Reshaping a nanobody against a Brachyspira histidine phosphatase family protein

The starting design is a nanobody that lays its long CDR3 loop along the first strand of its target, a histidine phosphatase family protein from Brachyspira, possibly just one domain of it. All structures here are modelled, and every verdict on binding is a prediction drawn from them, not a measurement. Residues are numbered sequentially along each chain, not by an antibody scheme.

Target: MKILFIRHGQTKNNAEQRWLGSTDVSLWDNGINALLKNKSIVDKYKPFEKLYSSPMKRCTETAKIYFDDMDYEILNDLRERSFGDFEGMTYNELKDNFYYKEFIKSSWRSEVPNGELANNFFNRVYNVYLNIIEDMKKNHLNYTAVVTHG

Starting nanobody: QVQLQESGGGLVQAGSSLRLACAATGSVSGIIGMGWYRQAPGKQRGMVAIISRDGITHYADSVKGRFTISRDNAKNTVYLQMNSLKPEDTATYYCHAGRRDDGPIVFIIELYWGQGTQVTVSS

The two are predicted to dock like this:
């Protein structure tokens, strides 16, 4: 029993080194082109029996590019961690912010203003992982894929 | 590539304690999480407790406060301390592990299961 994980393609925010989190943006042209170049690598892992995706546009667009007409099930709790007030800002813009310095010092575990607590995020993502395992056992699936975040 | 060996099951009275152990061998460096599932007769196999490589724990609501999962990283072994056992805890307990393999642009988690150890709690 195996689960393949694939990160979404690049967005403009990723290219500009901005925190993205729950901000729901599409892939940019360079991200799409990179996915098209990588498709032959992804094709070597096919076929798989079921496809799941994060609800975020960057993930569903990646799923369509890599897996063509394959249907996918949206799992809402795969959505990226909300980084609250950090979203849209670069590392340089945040480097002197008290909450950001504590966030980096704590390996992303400390409070993010208006963001999602680390434990809540980890718990809901672990629950999705466990739910995928349960779905695979119930439906006799041995090999699935997931388009998600990093 | 990963073998899971379970121990510590048995027959006990309600209110008693048991400690399960699961030792992982083989390609253990890629293990990102280990834990325990259980299956009672006529029921689906359900999660009991999981511990990640980073020490993050997750428990089923039915065992919260009574069961404690812990990990010995040097021995690649996880333990389930089961306190205040109830008849409804009667099940086969399966060790579970997820092993991560990185590729160029993907990663795979391969799922492993132990053979199971019986826990029977009499009233």

In CDR3, the backbones of Phe107, Ile109 and Leu111 hydrogen-bond to the target's Phe5, Ile3 and Met1, like an added strand in a sheet. Nearby, the binder's Ile105, Val106 and Ile108 cover a patch that includes the target's Leu4, Ile41 and Tyr45. CDR2 and the framework lean on a helical stretch of the target from Phe122 to Lys137. Each variant makes changes to the binder and is compared with the parent, the best design so far.

What does G33D/V106F do? The variant is predicted to bind better and becomes the parent. In CDR1, Gly33 has no steady contact, whereas Asp33 hydrogen-bonds to the target's Tyr126. In CDR3, Phe106 meets the same target residues as valine, Leu4, Ile6 and Tyr45, and neighbouring Ile105 now reaches Ile6 too. The ring probably fills this greasy patch more fully, though either change could account for the gain.

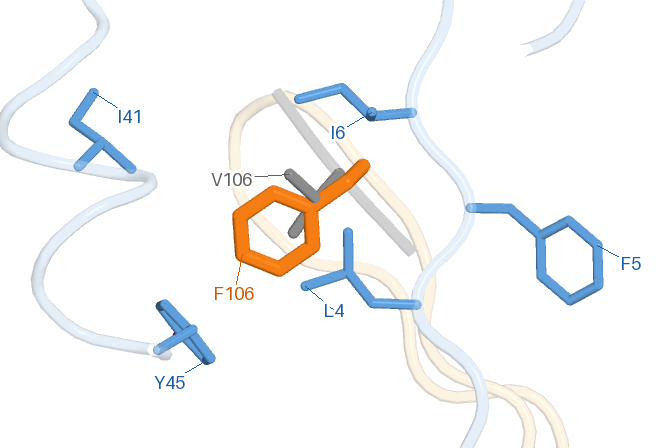
V106F beside the target's Leu4, Ile6 and Tyr45, with the old side chain gray, the new one orange and target residues blue. Only one of the repeated predictions is pictured each time, with dashes for its possible hydrogen bonds; the description keeps to bonds found in a majority of the models.

How does CDR3 take I105V/F107L? Predicted binding is far worse. Val105 still touches the target's Asn38 and Ile41 but not Ile6. Leu107 keeps the backbone bond to the target's Phe5 while losing the side-chain contact, and the binder's Ile108 leaves Tyr45. Backbone pairing alone seems insufficient here.

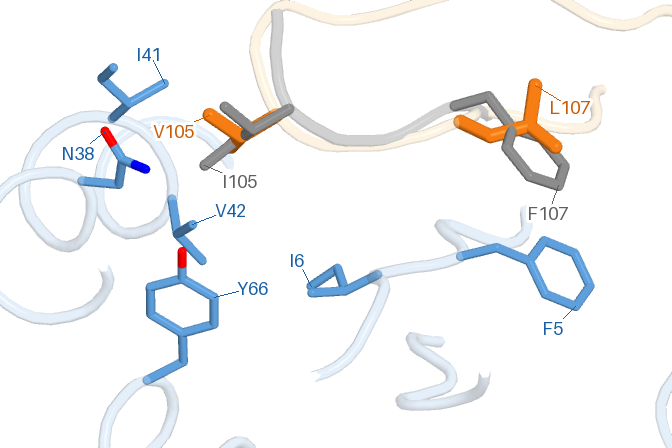
I105V/F107L near the target's Phe5, Ile6, Asn38 and Ile41.

What about S52T/H58F, both in CDR2? This pair is predicted to bind better, so the parent now carries it alongside G33D/V106F. Ser52 has no steady contact in the previous parent, but Thr52, with its extra methyl, rests against the target's Tyr126. His58 touches only that tyrosine, while Phe58 also spreads over Phe122, Asn127 and Leu130, and the binder's Ile56 picks up Phe122. More nonpolar surface plausibly suits this aromatic helix face.

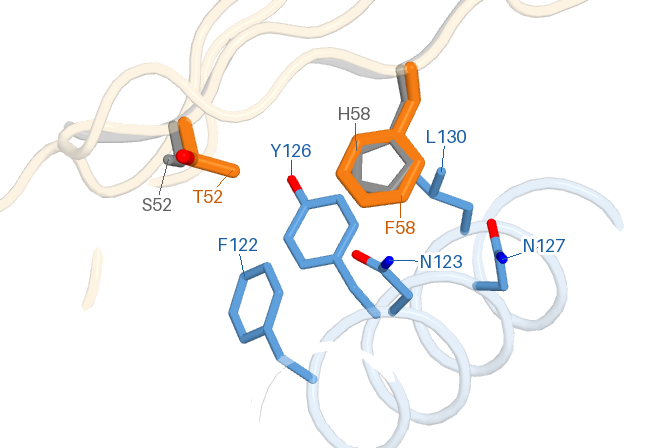
S52T/H58F with the target's Phe122, Tyr126, Asn127 and Leu130.

What happens with I109Y/L111R, further along CDR3? The variant is predicted to bind far worse, although both backbone bonds survive. Tyr109 stays on the target's Phe5 and trades Tyr129 for Ile3. Arg111 loses the side-chain contact with Met1, and framework Tyr37 comes away from the target's Ile133. A new bond from the binder's Arg45 to Lys137 does not compensate. Extra bulk and charge may fit poorly between the target's strand and helix.

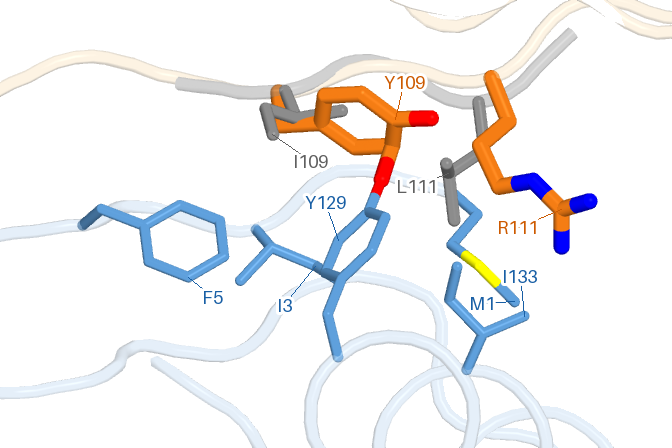
I109Y/L111R among the target's Met1, Ile3, Phe5, Tyr129 and Ile133.

How does F106P/F107Y fare? It is predicted to bind far worse. Tyr107 preserves phenylalanine's contacts with the target's Phe5, but Pro106 keeps only Tyr45, giving up Leu4 and Ile6. The binder's Pro104 and Ile105 also lose the target's Ile41. Proline, small and conformationally restricted, is the likelier cause, though the tyrosine is not tested alone.

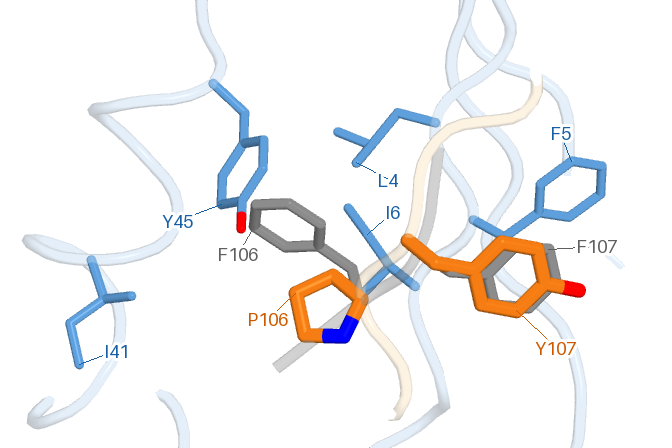
F106P/F107Y beside the target's Leu4, Phe5, Ile6 and Tyr45.

And F106W/F107V at the same positions? Binding is predicted to be worse. Trp106 reaches the target's Leu4 and Tyr45 but misses Ile6, and Val107 holds Phe5 only through the backbone. The binder's Pro104 slips off Ile41 and Ile105 off Ile6. Tryptophan may be too broad for its place, and valine too short for its own.

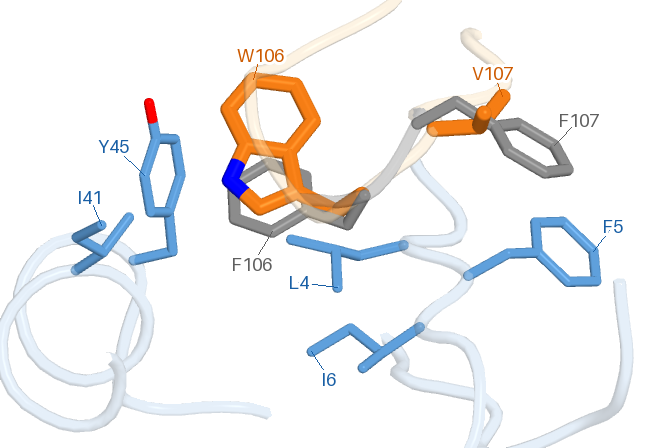
F106W/F107V against the target's Leu4, Phe5, Ile6 and Tyr45.

Back in CDR2, what comes of I56G/F58H? The variant is predicted to bind about as well as the parent, which stays. Gly56 loses the target's Phe122, His58 retains only Tyr126, and Asp33 no longer presses against that tyrosine. The contacts do not explain why this costs so little, but the result argues against crediting Phe58 alone for the earlier gain.

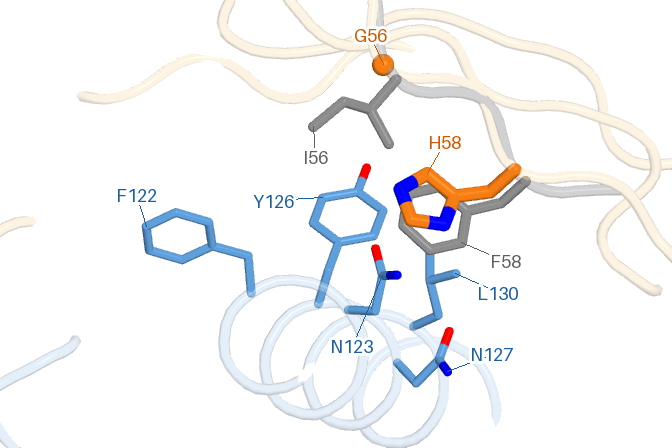
I56G/F58H facing the target's Phe122, Tyr126, Asn127 and Leu130.

What is the effect of I56L/F107K? The prediction is for worse binding. Leu56 loses the target's Phe122, and Lys107 keeps only the backbone bond to Phe5. The binder's Tyr37 and Ile105 also let go of Ile133 and Ile6, respectively. Since glycine at 56 appears tolerable, suspicion falls on swapping the ring at 107 for a flexible, charged chain.

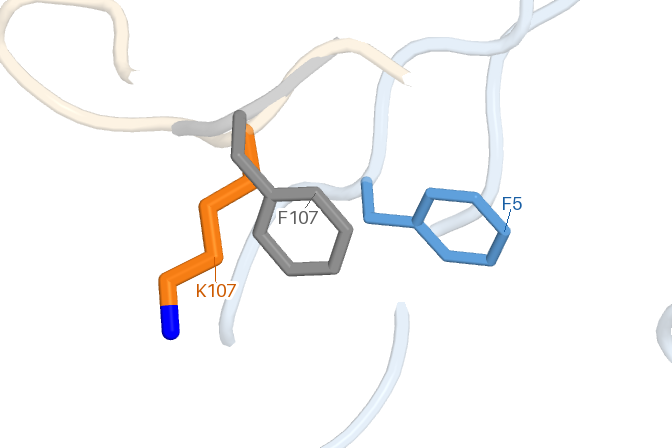
F107K next to the target's Phe5.

Where does F106W/I109D lead? It is predicted to bind far worse, and the whole pose shifts. Asp109 bonds to the backbone of the target's Phe5 instead of Ile3, abandoning isoleucine's side-chain contacts with Phe5 and Tyr129. Trp106 merely grazes Ile6, and the binder's Asp33 and Thr52 no longer nestle against Tyr126. A charge in this nonpolar spot may be what upsets the strand pairing.

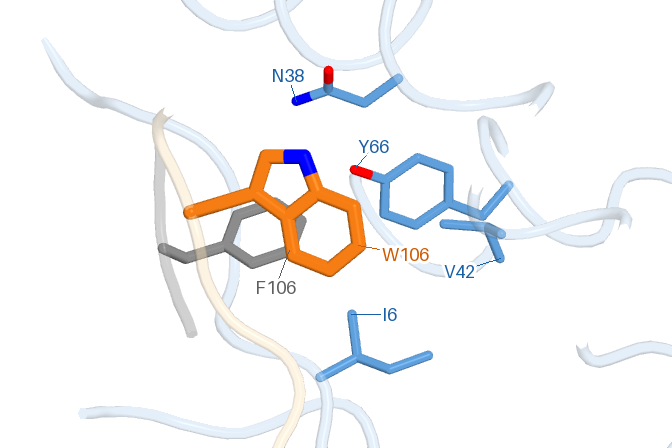
F106W near the target's Ile6, Asn38, Val42 and Tyr66, with the old binder laid onto the new pose.

What if the changes are D33E/F106W? This variant is predicted to bind worse. The longer Glu33 hydrogen-bonds to the target's Tyr129 as well as Tyr126. Trp106, however, exchanges Ile6 for Ile41, while the binder's Pro104 loses Ile41 and Ile105 loses Ile6. Those losses echo F106W/F107V, suggesting that the larger ring crowds its neighbours.

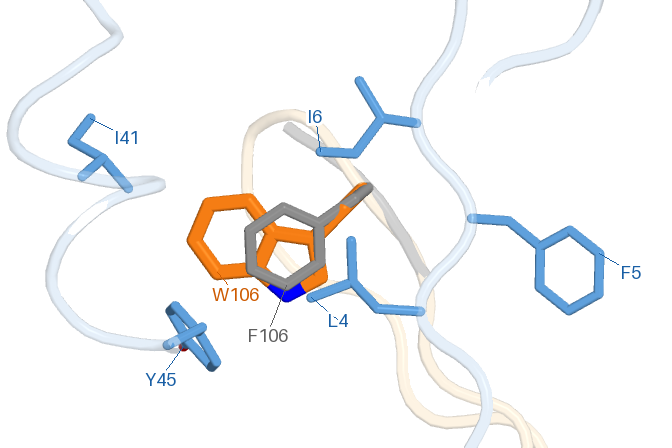
F106W with the target's Leu4, Ile6, Ile41 and Tyr45.

How does I50T/I105V compare? Predicted binding is essentially unchanged, and the parent stands. In CDR2, Thr50 replaces a nonpolar contact with the target's Tyr126 with a hydrogen bond. Val105 keeps only Asn38, dropping Ile6 and Ile41, while the binder's Leu111 gains Tyr129. Unless these gains mask a cost, valine is tolerable at 105, which points to Leu107 as the trouble in I105V/F107L.

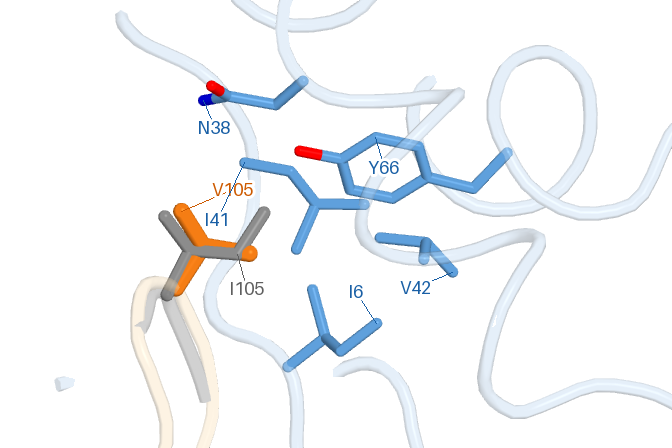
I105V near the target's Ile6, Asn38 and Ile41.

What does I56M/E110Y bring? The variant is predicted to bind about the same and is not carried forward. Met56 touches the target's Phe122 as isoleucine does, and in CDR3 Tyr110 lies against the target's Lys2 as glutamate does. Apparently that lysine does not need an acidic partner.

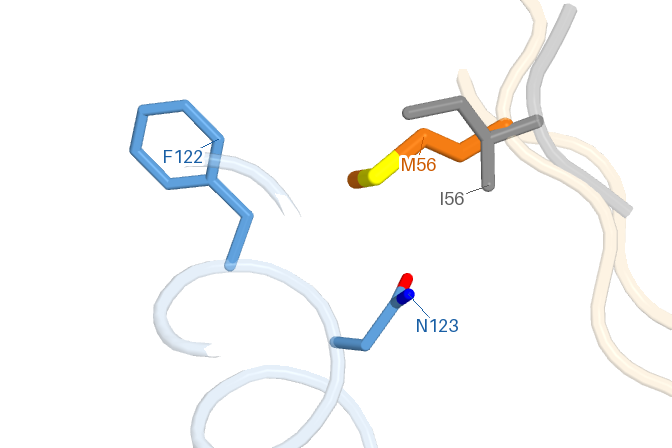
I56M beside the target's Phe122 and Asn123.

How does the binder respond to T52S/P104N? It is predicted to bind worse. Ser52 loses the target's Tyr126, and in CDR3 Asn104 only brushes Ile41, where proline sits snugly. The binder's Asp33, Tyr37 and Phe58 also shed nonpolar contacts along the target's helix. Threonine's methyl and proline's rigidity may both help seat the binder, but their effects cannot be separated.

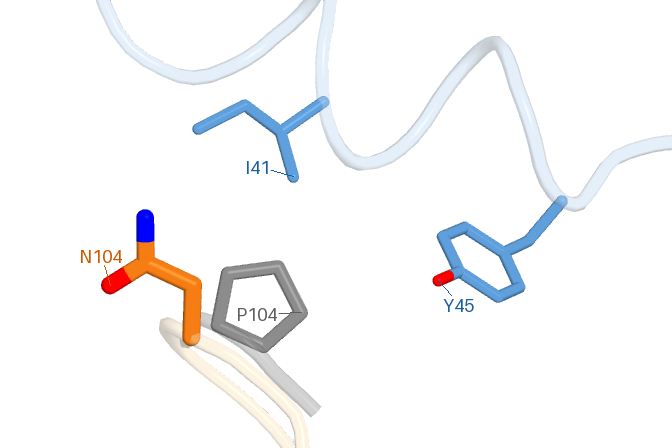
P104N near the target's Ile41 and Tyr45.

What follows from F106K/E110Q? Binding is predicted to be far worse. Gln110 keeps the contact with the target's Lys2. Lys106 touches Leu4 and Tyr45, even hydrogen-bonding to the tyrosine, but misses Ile6, and the binder's Pro104 and Ile105 lose Ile41 and Ile6, respectively. Since 110 seems permissive, the probable cause is a charge placed in the hydrophobic patch.

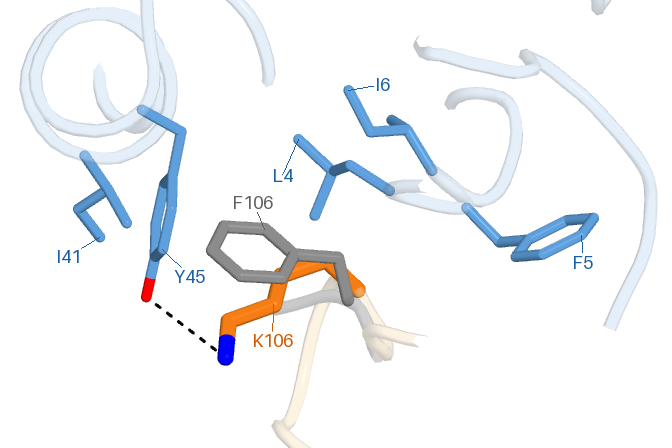
F106K among the target's Leu4, Ile6, Ile41 and Tyr45.

What about D33G/F106V, which restores two starting residues? The variant is predicted to bind worse. Gly33 cannot make aspartate's hydrogen bond to the target's Tyr126, and neither Val106 nor Ile105 now reaches Ile6. The binder's Leu111 gains Tyr129, while Glu110 loses Lys2. Asp33 and Phe106, as a pair, thus still seem to help alongside the CDR2 changes.

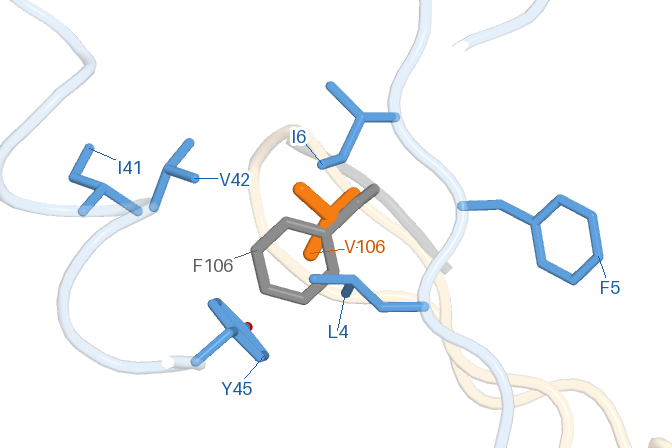
F106V beside the target's Leu4, Ile6 and Tyr45.

The best design overall carries G33D/S52T/H58F/V106F. It is predicted to bind far better than the start, with a confidently modelled interface.

Final nanobody: QVQLQESGGGLVQAGSSLRLACAATGSVSGIIDMGWYRQAPGKQRGMVAIITRDGITFYADSVKGRFTISRDNAKNTVYLQMNSLKPEDTATYYCHAGRRDDGPIFFIIELYWGQGTQVTVSS

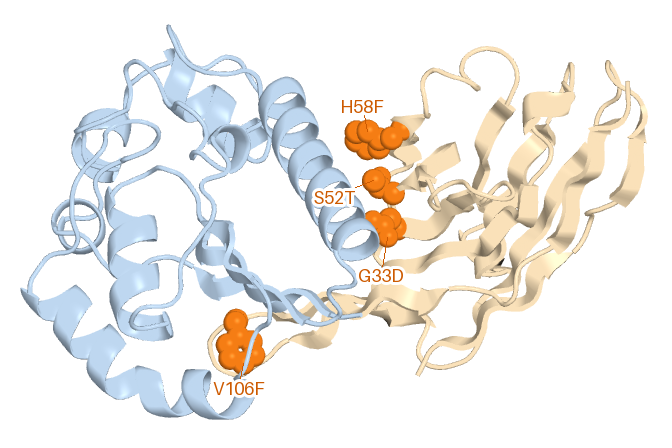
The final complex, with the target pale blue, the binder pale orange and the side chains that differ from the start as orange spheres.

For this target, the predictions favor a CDR3 that pairs with the backbone from Met1 to Phe5 and backs that pairing with well-fitted hydrophobic side chains. They favor phenylalanine at binder position 106, over the target's Leu4, Ile6 and Tyr45, and phenylalanine at 107, against Phe5. Isoleucine at 109 and leucine at 111 suit the space between strand and helix, and proline at 104 suits Ile41. Around the target's Tyr126, the preferred set is a hydrogen-bonding aspartate at 33 and threonine at 52, with phenylalanine at 58 less clearly needed. Positions 50, 56, 105 and 110 look more forgiving.

Because changes come in pairs, these preferences are inferences. The predictions argue against charges at 106, 107, 109 or 111, tryptophan or proline at 106, tyrosine at 109, and losing the ring at 107. They also discourage trading hydrophobic fit in CDR3 for an extra hydrogen bond.